Engineer: The target is a thioredoxin family protein from Candidatus Coproplasma.

Target sequence: MTDKIDDRICLVEIGGEACAGCHALMPEAREAAKKFKIPFYYFDAGEAEELVTKWQVSAVPSLYIVADGAPFASCRGYQPQEILEIWIENKLQEHSNVK

Starting nanobody, numbered sequentially: QVQLVESGGGLVQAGGSLRLACIASGRTSSIYTMAWFRQAPGKEREFVAAIEVDDGSTYYGESVKGRFTISRDNAKNTVYLQMNRLKPEDTAVYFCAATLLLFVDDDNEKDYMFWGQGTQVTVSS

In silico complex, binder last:
Amino acid sequence: MTDKIDDRICLVEIGGEACAGCHALMPEAREAAKKFKIPFYYFDAGEAEELVTKWQVSAVPSLYIVADGAPFASCRGYQPQEILEIWIENKLQEHSNVK
Amino acid sequence: QVQLVESGGGLVQAGGSLRLACIASGRTSSIYTMAWFRQAPGKEREFVAAIEVDDGSTYYGESVKGRFTISRDNAKNTVYLQMNRLKPEDTAVYFCAATLLLFVDDDNEKDYMFWGQGTQVTVSS
């Protein structure tokens, strides 16, 4: 039925309009997501209030790895692409071992 | 990737001391923070101590502050936990953890990426 990792995994950044760190993170996160062939989405916190409330987003930028609409890993602030690639791999492996 | 191996656990009487070690291998040059967590039977994992690699800043859980000291030997990629004036309540499996992420909350286990298998500490009365 399902494998060890959910087939509908994506990477989501929650950012803000006047947020230099959010804009710096966006290309790093987009490129990291490409390595794992997962979609990348960016939402402005002011325009995604339902997600902000549901995920209890407390700071921008925040980055989430999401399976079936539910985040299972997150980090905050700017992270370089190389670190994000290691982080995504680590959390994907961790997620598959739990499921 | 980073591998972490703990050692130094064992049985000790209350009031005694133990020194735990955690040796990191692999991609150790990118480690931002290393920490100790512990888990007693039937309880959730609890933060014990953390050390930030860049400036050596240290942080402690309230239940161990003043009794435990975390330190690091950069040359050996090793972090130590000196545990003094041990109490039966310190009995737990102690886990070493590490993260490459920037801007972490040192006491938040979800911010840590790599974990050791744990070492048992038992404090008898």

Analyst: All structures and outcomes here are computed, not measured.

Engineer: Does Val104Ile+Asp106Pro+Lys110Asp reduce the binder's affinity?

Analyst: No, predicted affinity rises, making this the working design. Before and after, binder CDR3 positions 104 and 110 only graze target Arg76 and Lys91, respectively, and 106 has no lasting contact. Binder Asp105 even loses its salt bridge to Arg76, so the contacts don't explain the gain.

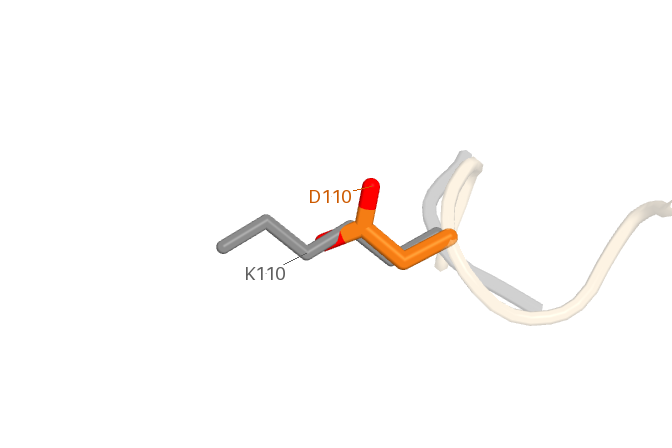
Lys110Asp, with no target residue near enough to draw; close-ups show old side chains gray, new ones orange and target residues blue. Throughout, dashed lines are the polar contacts of just the one model drawn; the discussion ignores those that don't recur across predictions.

Engineer: Would Leu100Phe+Leu101Phe+Asp110Glu make the binder better?

Analyst: Probably not; it looks far worse, with no reliable placement on the target. In the working design, CDR3's Leu100 rests on target Ile83 and Ile86, and Leu101 on Cys75 and Trp87. Rigid rings may fit this hydrophobic patch poorly.

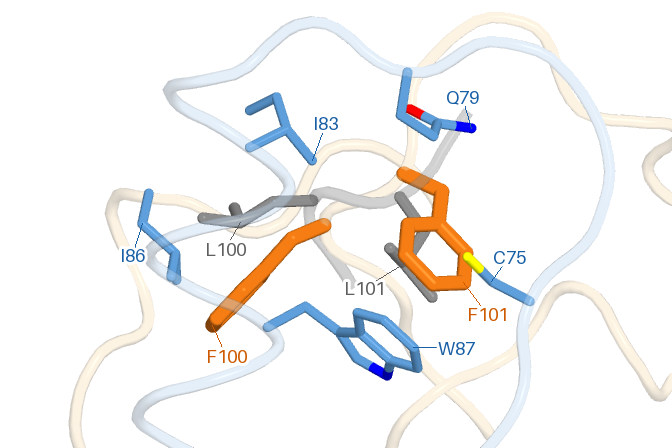
Leu100Phe and Leu101Phe with target Cys75, Gln79, Ile83, Ile86 and Trp87.

Engineer: Should I expect Thr33Ser+Asp55Ser+Phe103Tyr to boost binding?

Analyst: Yes, a boost is predicted, and all three carry forward. Binder positions 33 in CDR1 and 55 in CDR2 make no steady contact either way. Tyr103 lies against target Gly77, as the phenylalanine does, but loses Tyr78 in this model. The source of the gain is unclear.

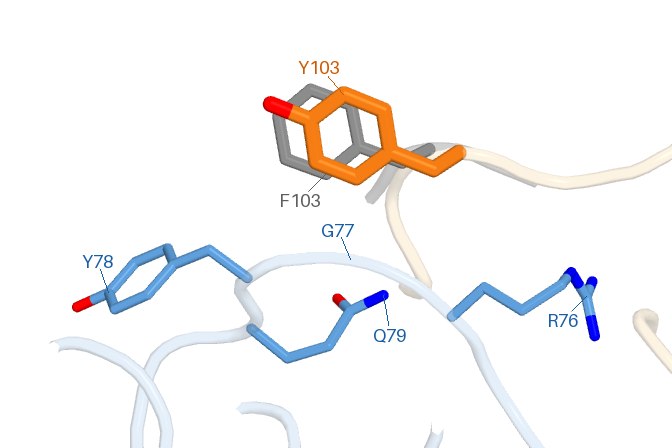
Phe103Tyr with target Arg76, Gly77, Tyr78 and Gln79.

Engineer: Where does Arg27Phe+Leu100Ile+Leu101Tyr land relative to the working design?

Analyst: Far below it in the predictions, without a dependable pose. Binder Arg27, in CDR1, normally touches target Ile86 and forms a salt bridge with Glu82, which phenylalanine cannot do. Both hydrophobic contact residues also change shape, so the blame can't be assigned.

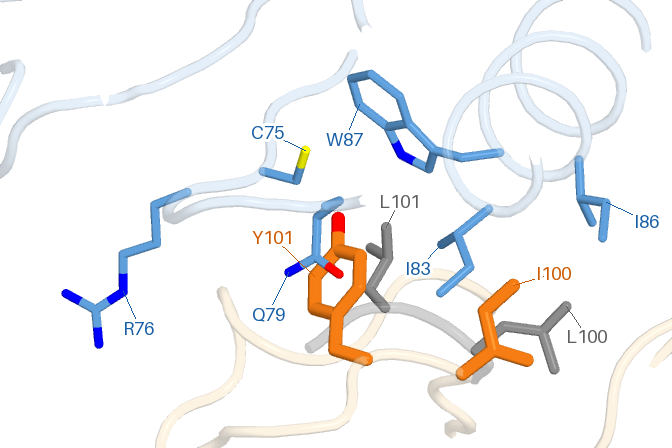
Leu100Ile and Leu101Tyr with target Cys75, Gln79, Ile83, Ile86 and Trp87.

Engineer: Does Leu101Tyr+Leu102Asn+Tyr103Gln weaken binding?

Analyst: Yes, predicted affinity falls sharply, and no clear binding mode emerges. Binder Leu102 normally leans on target Gln79 and hydrogen-bonds to it through the backbone. Polar amides at 102 and 103 probably offer less packing surface, while 101 again carries a ring.

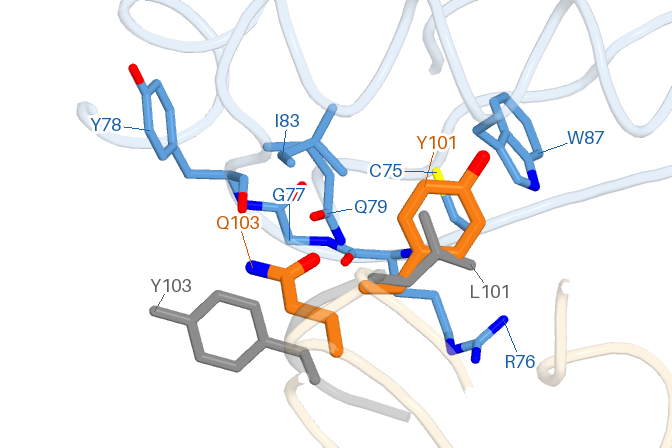
Leu101Tyr and Tyr103Gln, overlaid on the earlier pose, with target Cys75, Gly77, Gln79 and Trp87.

Engineer: Would Tyr103Leu+Ile104Leu+Asp105Phe be an improvement?

Analyst: Probably not; it looks much worse, and the binder shifts. Position 103 leaves target Gly77, Leu104 meets target Val57 and Ser58 with a backbone hydrogen bond to the serine, and Phe105 also touches Ser58. These contacts apparently don't compensate for losses that include binder Arg27's hold on Glu82 and Ile86.

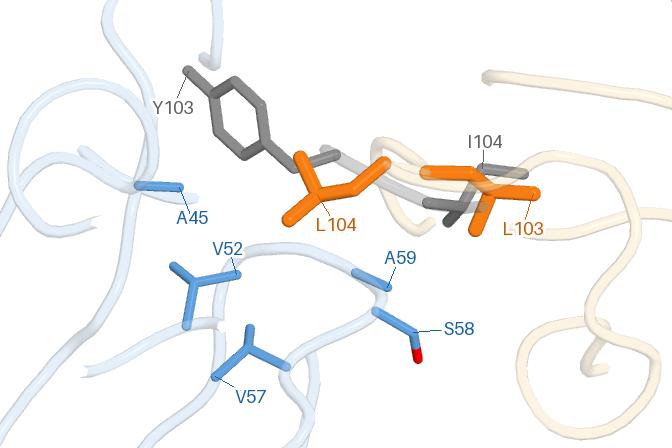
Tyr103Leu and Ile104Leu, the old binder overlaid on the new pose, with target Val57, Ser58 and Ala59.

Engineer: Should I expect Leu101Phe+Leu102Glu+Tyr103Phe to help?

Analyst: No, expect a steep decline, with no credible pose. The starting binder accommodates Phe103, so suspicion falls on the ring at 101 or the charge replacing Leu102 beside target Gln79.

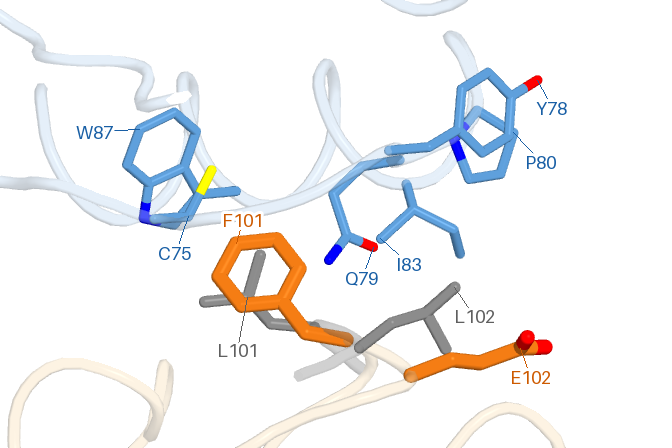
Leu101Phe and Leu102Glu with target Cys75, Gln79, Pro80 and Trp87.

Engineer: Where does Leu100Tyr+Leu102Asp+Met113Lys land?

Analyst: Far below the working design, as modelled, and its placement is uncertain. CDR3's Met113 normally covers target Ile86 and Trp87, with a backbone hydrogen bond to Asn90. Lysine would bring charge to that greasy surface, although the other replacements also alter contact residues.

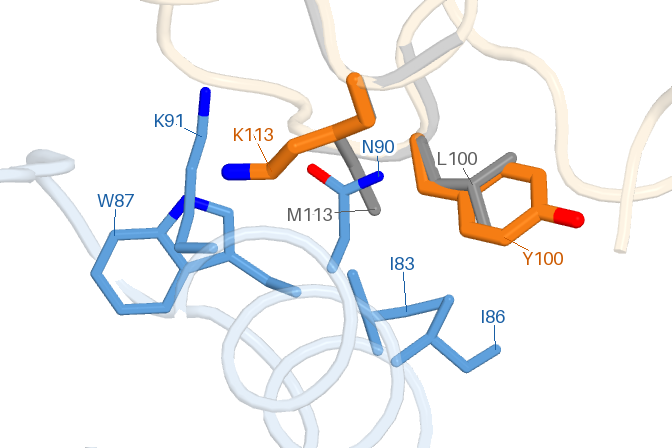
Met113Lys and Leu100Tyr, overlaid on the earlier pose, with target Ile83, Ile86, Trp87 and Asn90.

Engineer: Does Leu101Phe alone reduce affinity?

Analyst: Yes, the predicted drop is large. The ring keeps leucine's target partners, Cys75, Gln79 and Trp87, and adds Ile83. But despite some new contacts elsewhere, the binder loses Arg27's salt bridge, Leu102's packing on Gln79 and Tyr103's on Gly77. The extra bulk seems to unseat other parts of the interface.

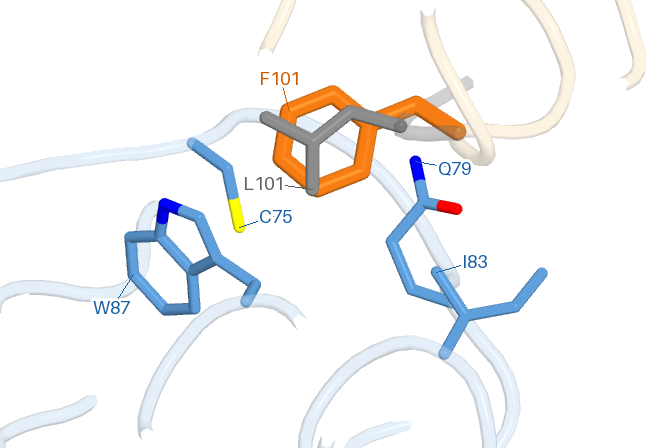
Leu101Phe with target Cys75, Gln79, Ile83 and Trp87.

Engineer: Would Arg27Ile+Asp111Glu+Phe114Met make the binder better?

Analyst: Probably not; it looks worse. Ile27 loses target Glu82 and Ile86, and Met114 loses a faint contact with Ile86 and Asn90. In CDR3, Asp111's salt bridge to target Arg76 gives way to Glu111 touching Cys75 and hydrogen-bonding to Arg76's backbone. Keeping the charge doesn't guarantee keeping the bridge.

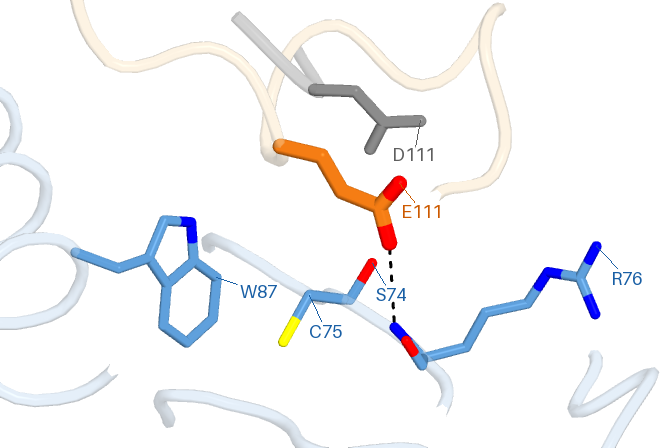
Asp111Glu with target Ser74, Cys75, Arg76 and Trp87.

Engineer: Should I expect a boost from Ser30Gly+Leu100Tyr+Ile104Leu?

Analyst: No, expect a large decline, with no settled pose. Binder Ser30 and Ile104 only brush the target, so the likeliest cause is a bulky, partly polar tyrosine against target Ile83 and Ile86, though that replacement isn't isolated.

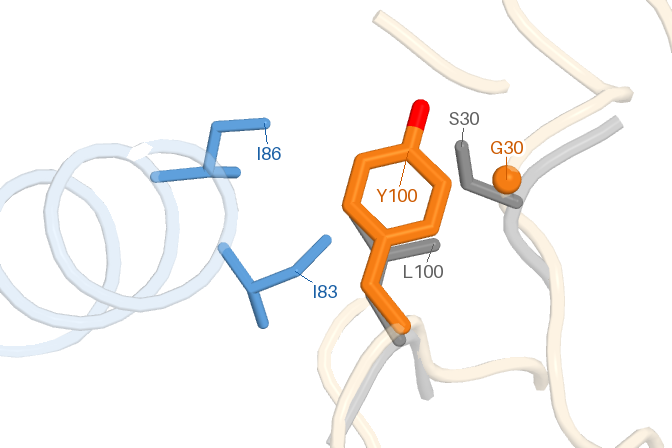
Leu100Tyr and Ser30Gly with target Ile83 and Ile86.

Engineer: Where does Asp111Gln land?

Analyst: Below the working design in predicted binding. Neutral glutamine touches target Cys75 but forfeits the Arg76 salt bridge, and binder Arg27 and Tyr103 lose packing too. Together with the glutamate variant, this suggests that both aspartate's charge and its short reach matter.

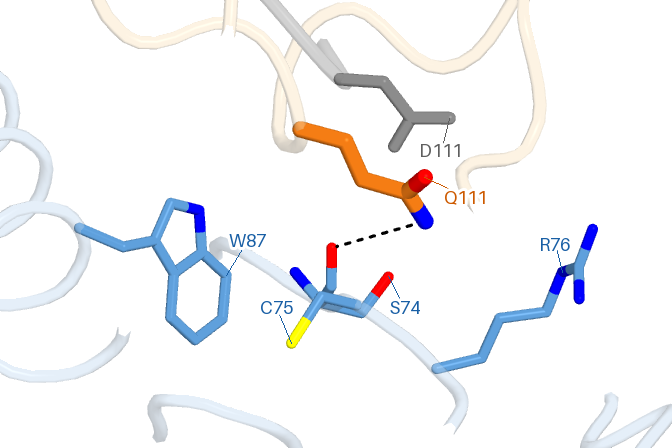
Asp111Gln with target Ser74, Cys75, Arg76 and Trp87.

Engineer: Does Arg27Lys+Leu100Glu+Leu101Asn lower affinity?

Analyst: Yes, greatly, in the prediction, and no trustworthy complex forms. Lysine preserves the binder's positive charge, but glutamate and asparagine would face the target's hydrophobic patch, where shedding their water is probably costly.

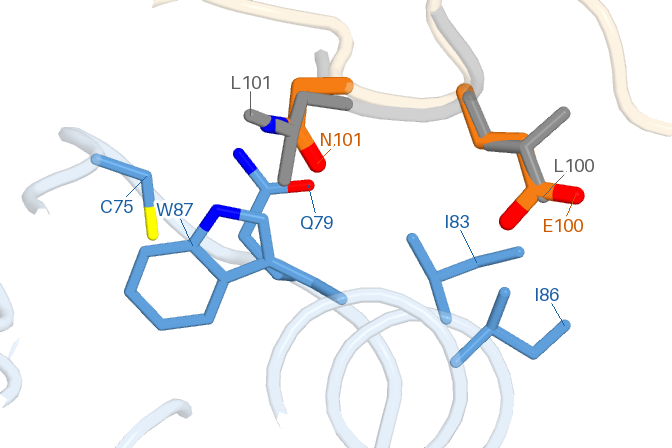
Leu100Glu and Leu101Asn, overlaid on the earlier pose, with target Cys75, Ile83, Ile86 and Trp87.

Engineer: Would Ser30Leu+Leu101Asp+Tyr103Ala improve things?

Analyst: Probably not; it looks far worse and has no convincing pose. Binder Ser30 contributes little contact, but Asp101 would put charge beside target Trp87, and Ala103 removes the ring over Gly77. Either could hurt.

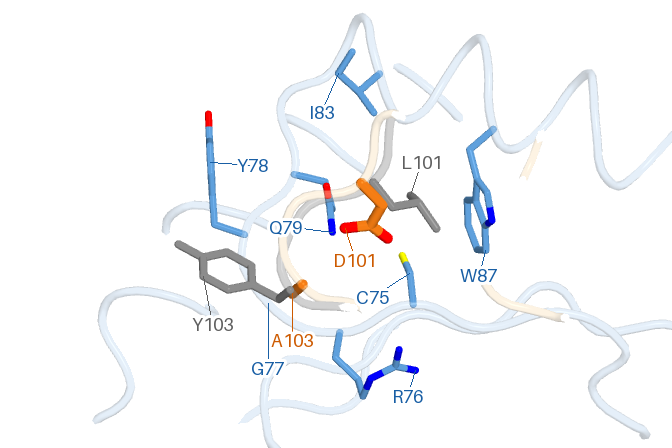
Leu101Asp and Tyr103Ala, overlaid on the earlier pose, with target Cys75, Gly77 and Trp87.

Engineer: Should I expect Leu101Lys+Ile104Leu+Asp105Ser to strengthen binding?

Analyst: No, expect a major decline, with the pose unresolved. Binder Ile104 and Asp105 merely skim target Arg76, which points to Lys101: positive charge seems no more welcome there than negative.

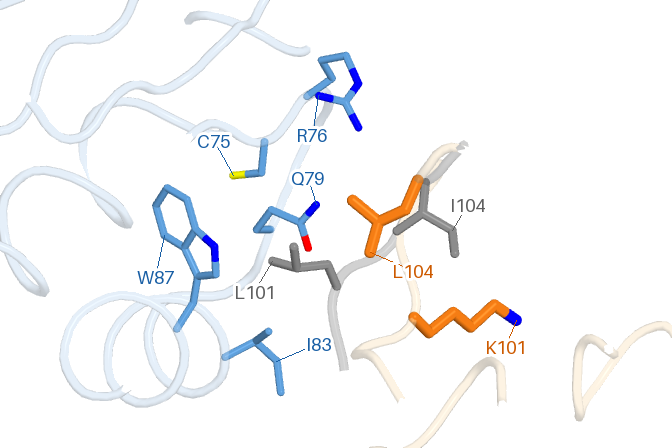
Leu101Lys and Ile104Leu, overlaid on the earlier pose, with target Cys75, Arg76 and Trp87.

Engineer: Where does Leu102Phe land?

Analyst: Above the working design in predicted binding, so it carries forward. Phe102 keeps the backbone hydrogen bond and packing with target Gln79 and also reaches Pro80. Aromatic rings often stack well on proline, which plausibly explains the gain.

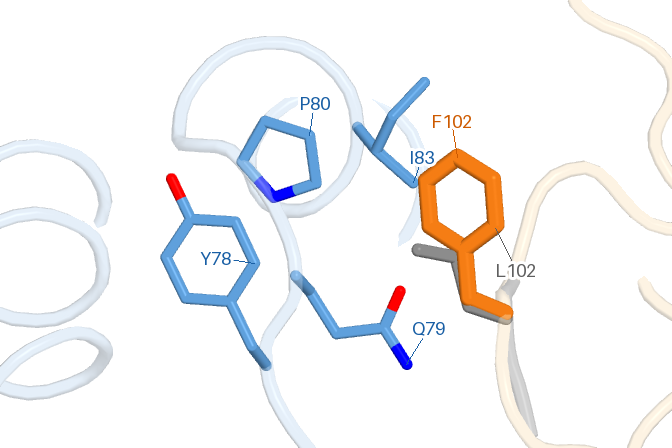
Leu102Phe with target Tyr78, Gln79, Pro80 and Ile83.

Engineer: Does Leu101Asn reduce affinity?

Analyst: Yes, predicted affinity drops steeply, and the binder has no reliable pose. Asparagine is close to leucine in size but polar, so the contact with target Cys75 and Trp87 appears to need hydrophobicity as well as fit.

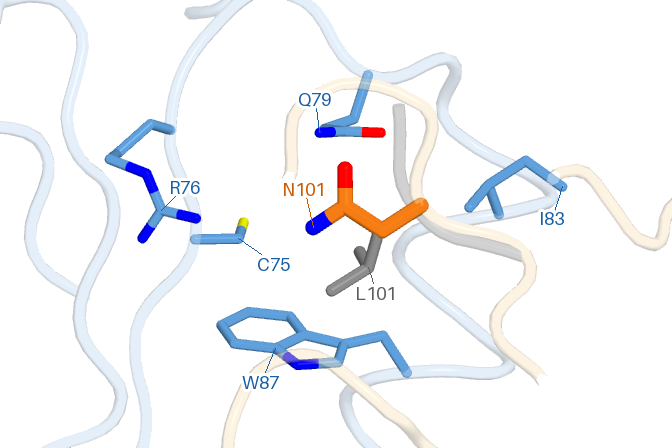
Leu101Asn, overlaid on the earlier pose, with target Cys75, Gln79, Ile83 and Trp87.

Engineer: Which design is best overall?

Analyst: The one carrying Thr33Ser+Asp55Ser+Leu102Phe+Phe103Tyr+Val104Ile+Asp106Pro+Lys110Asp. It is predicted to bind far better than the start, with moderate confidence in its interface.

Final sequence: QVQLVESGGGLVQAGGSLRLACIASGRTSSIYSMAWFRQAPGKEREFVAAIEVDSGSTYYGESVKGRFTISRDNAKNTVYLQMNRLKPEDTAVYFCAATLLFYIDPDNEDDYMFWGQGTQVTVSS

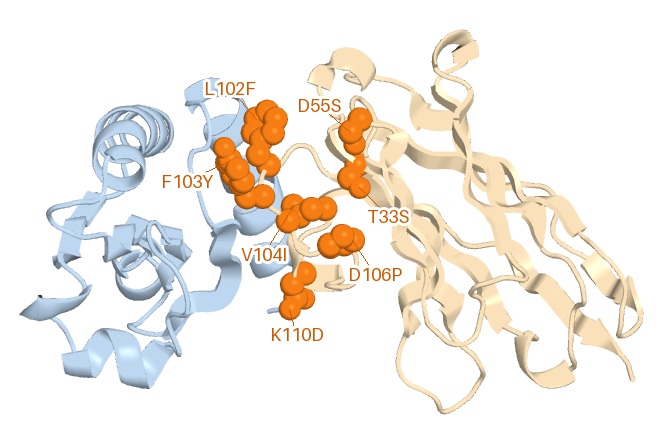
The whole final complex, target pale blue and binder pale orange, with side chains that differ from the start as orange spheres.

Engineer: What does this target want from a binder?

Analyst: The predictions favor nonpolar, nonaromatic side chains on its hydrophobic patch: binder Leu101 against target Cys75 and Trp87, Leu100 against Ile83 and Ile86, and Met113 against Ile86, Trp87 and Asn90. Rings suit the neighboring target loop, with binder Phe102 on Gln79 and Pro80 and Tyr103 over Gly77 and Tyr78. Backbone hydrogen bonds from 102 and 113 and salt bridges, binder Arg27 to target Glu82 and binder Asp111 to target Arg76, complete the interface.

The evidence is firmest for Leu101, Phe102 and Asp111, the positions changed singly. The predictions argue against bulk or polarity at 101, against lengthening or neutralizing Asp111 and, less directly, against rings or charge at 100 and charge at 102 or 113.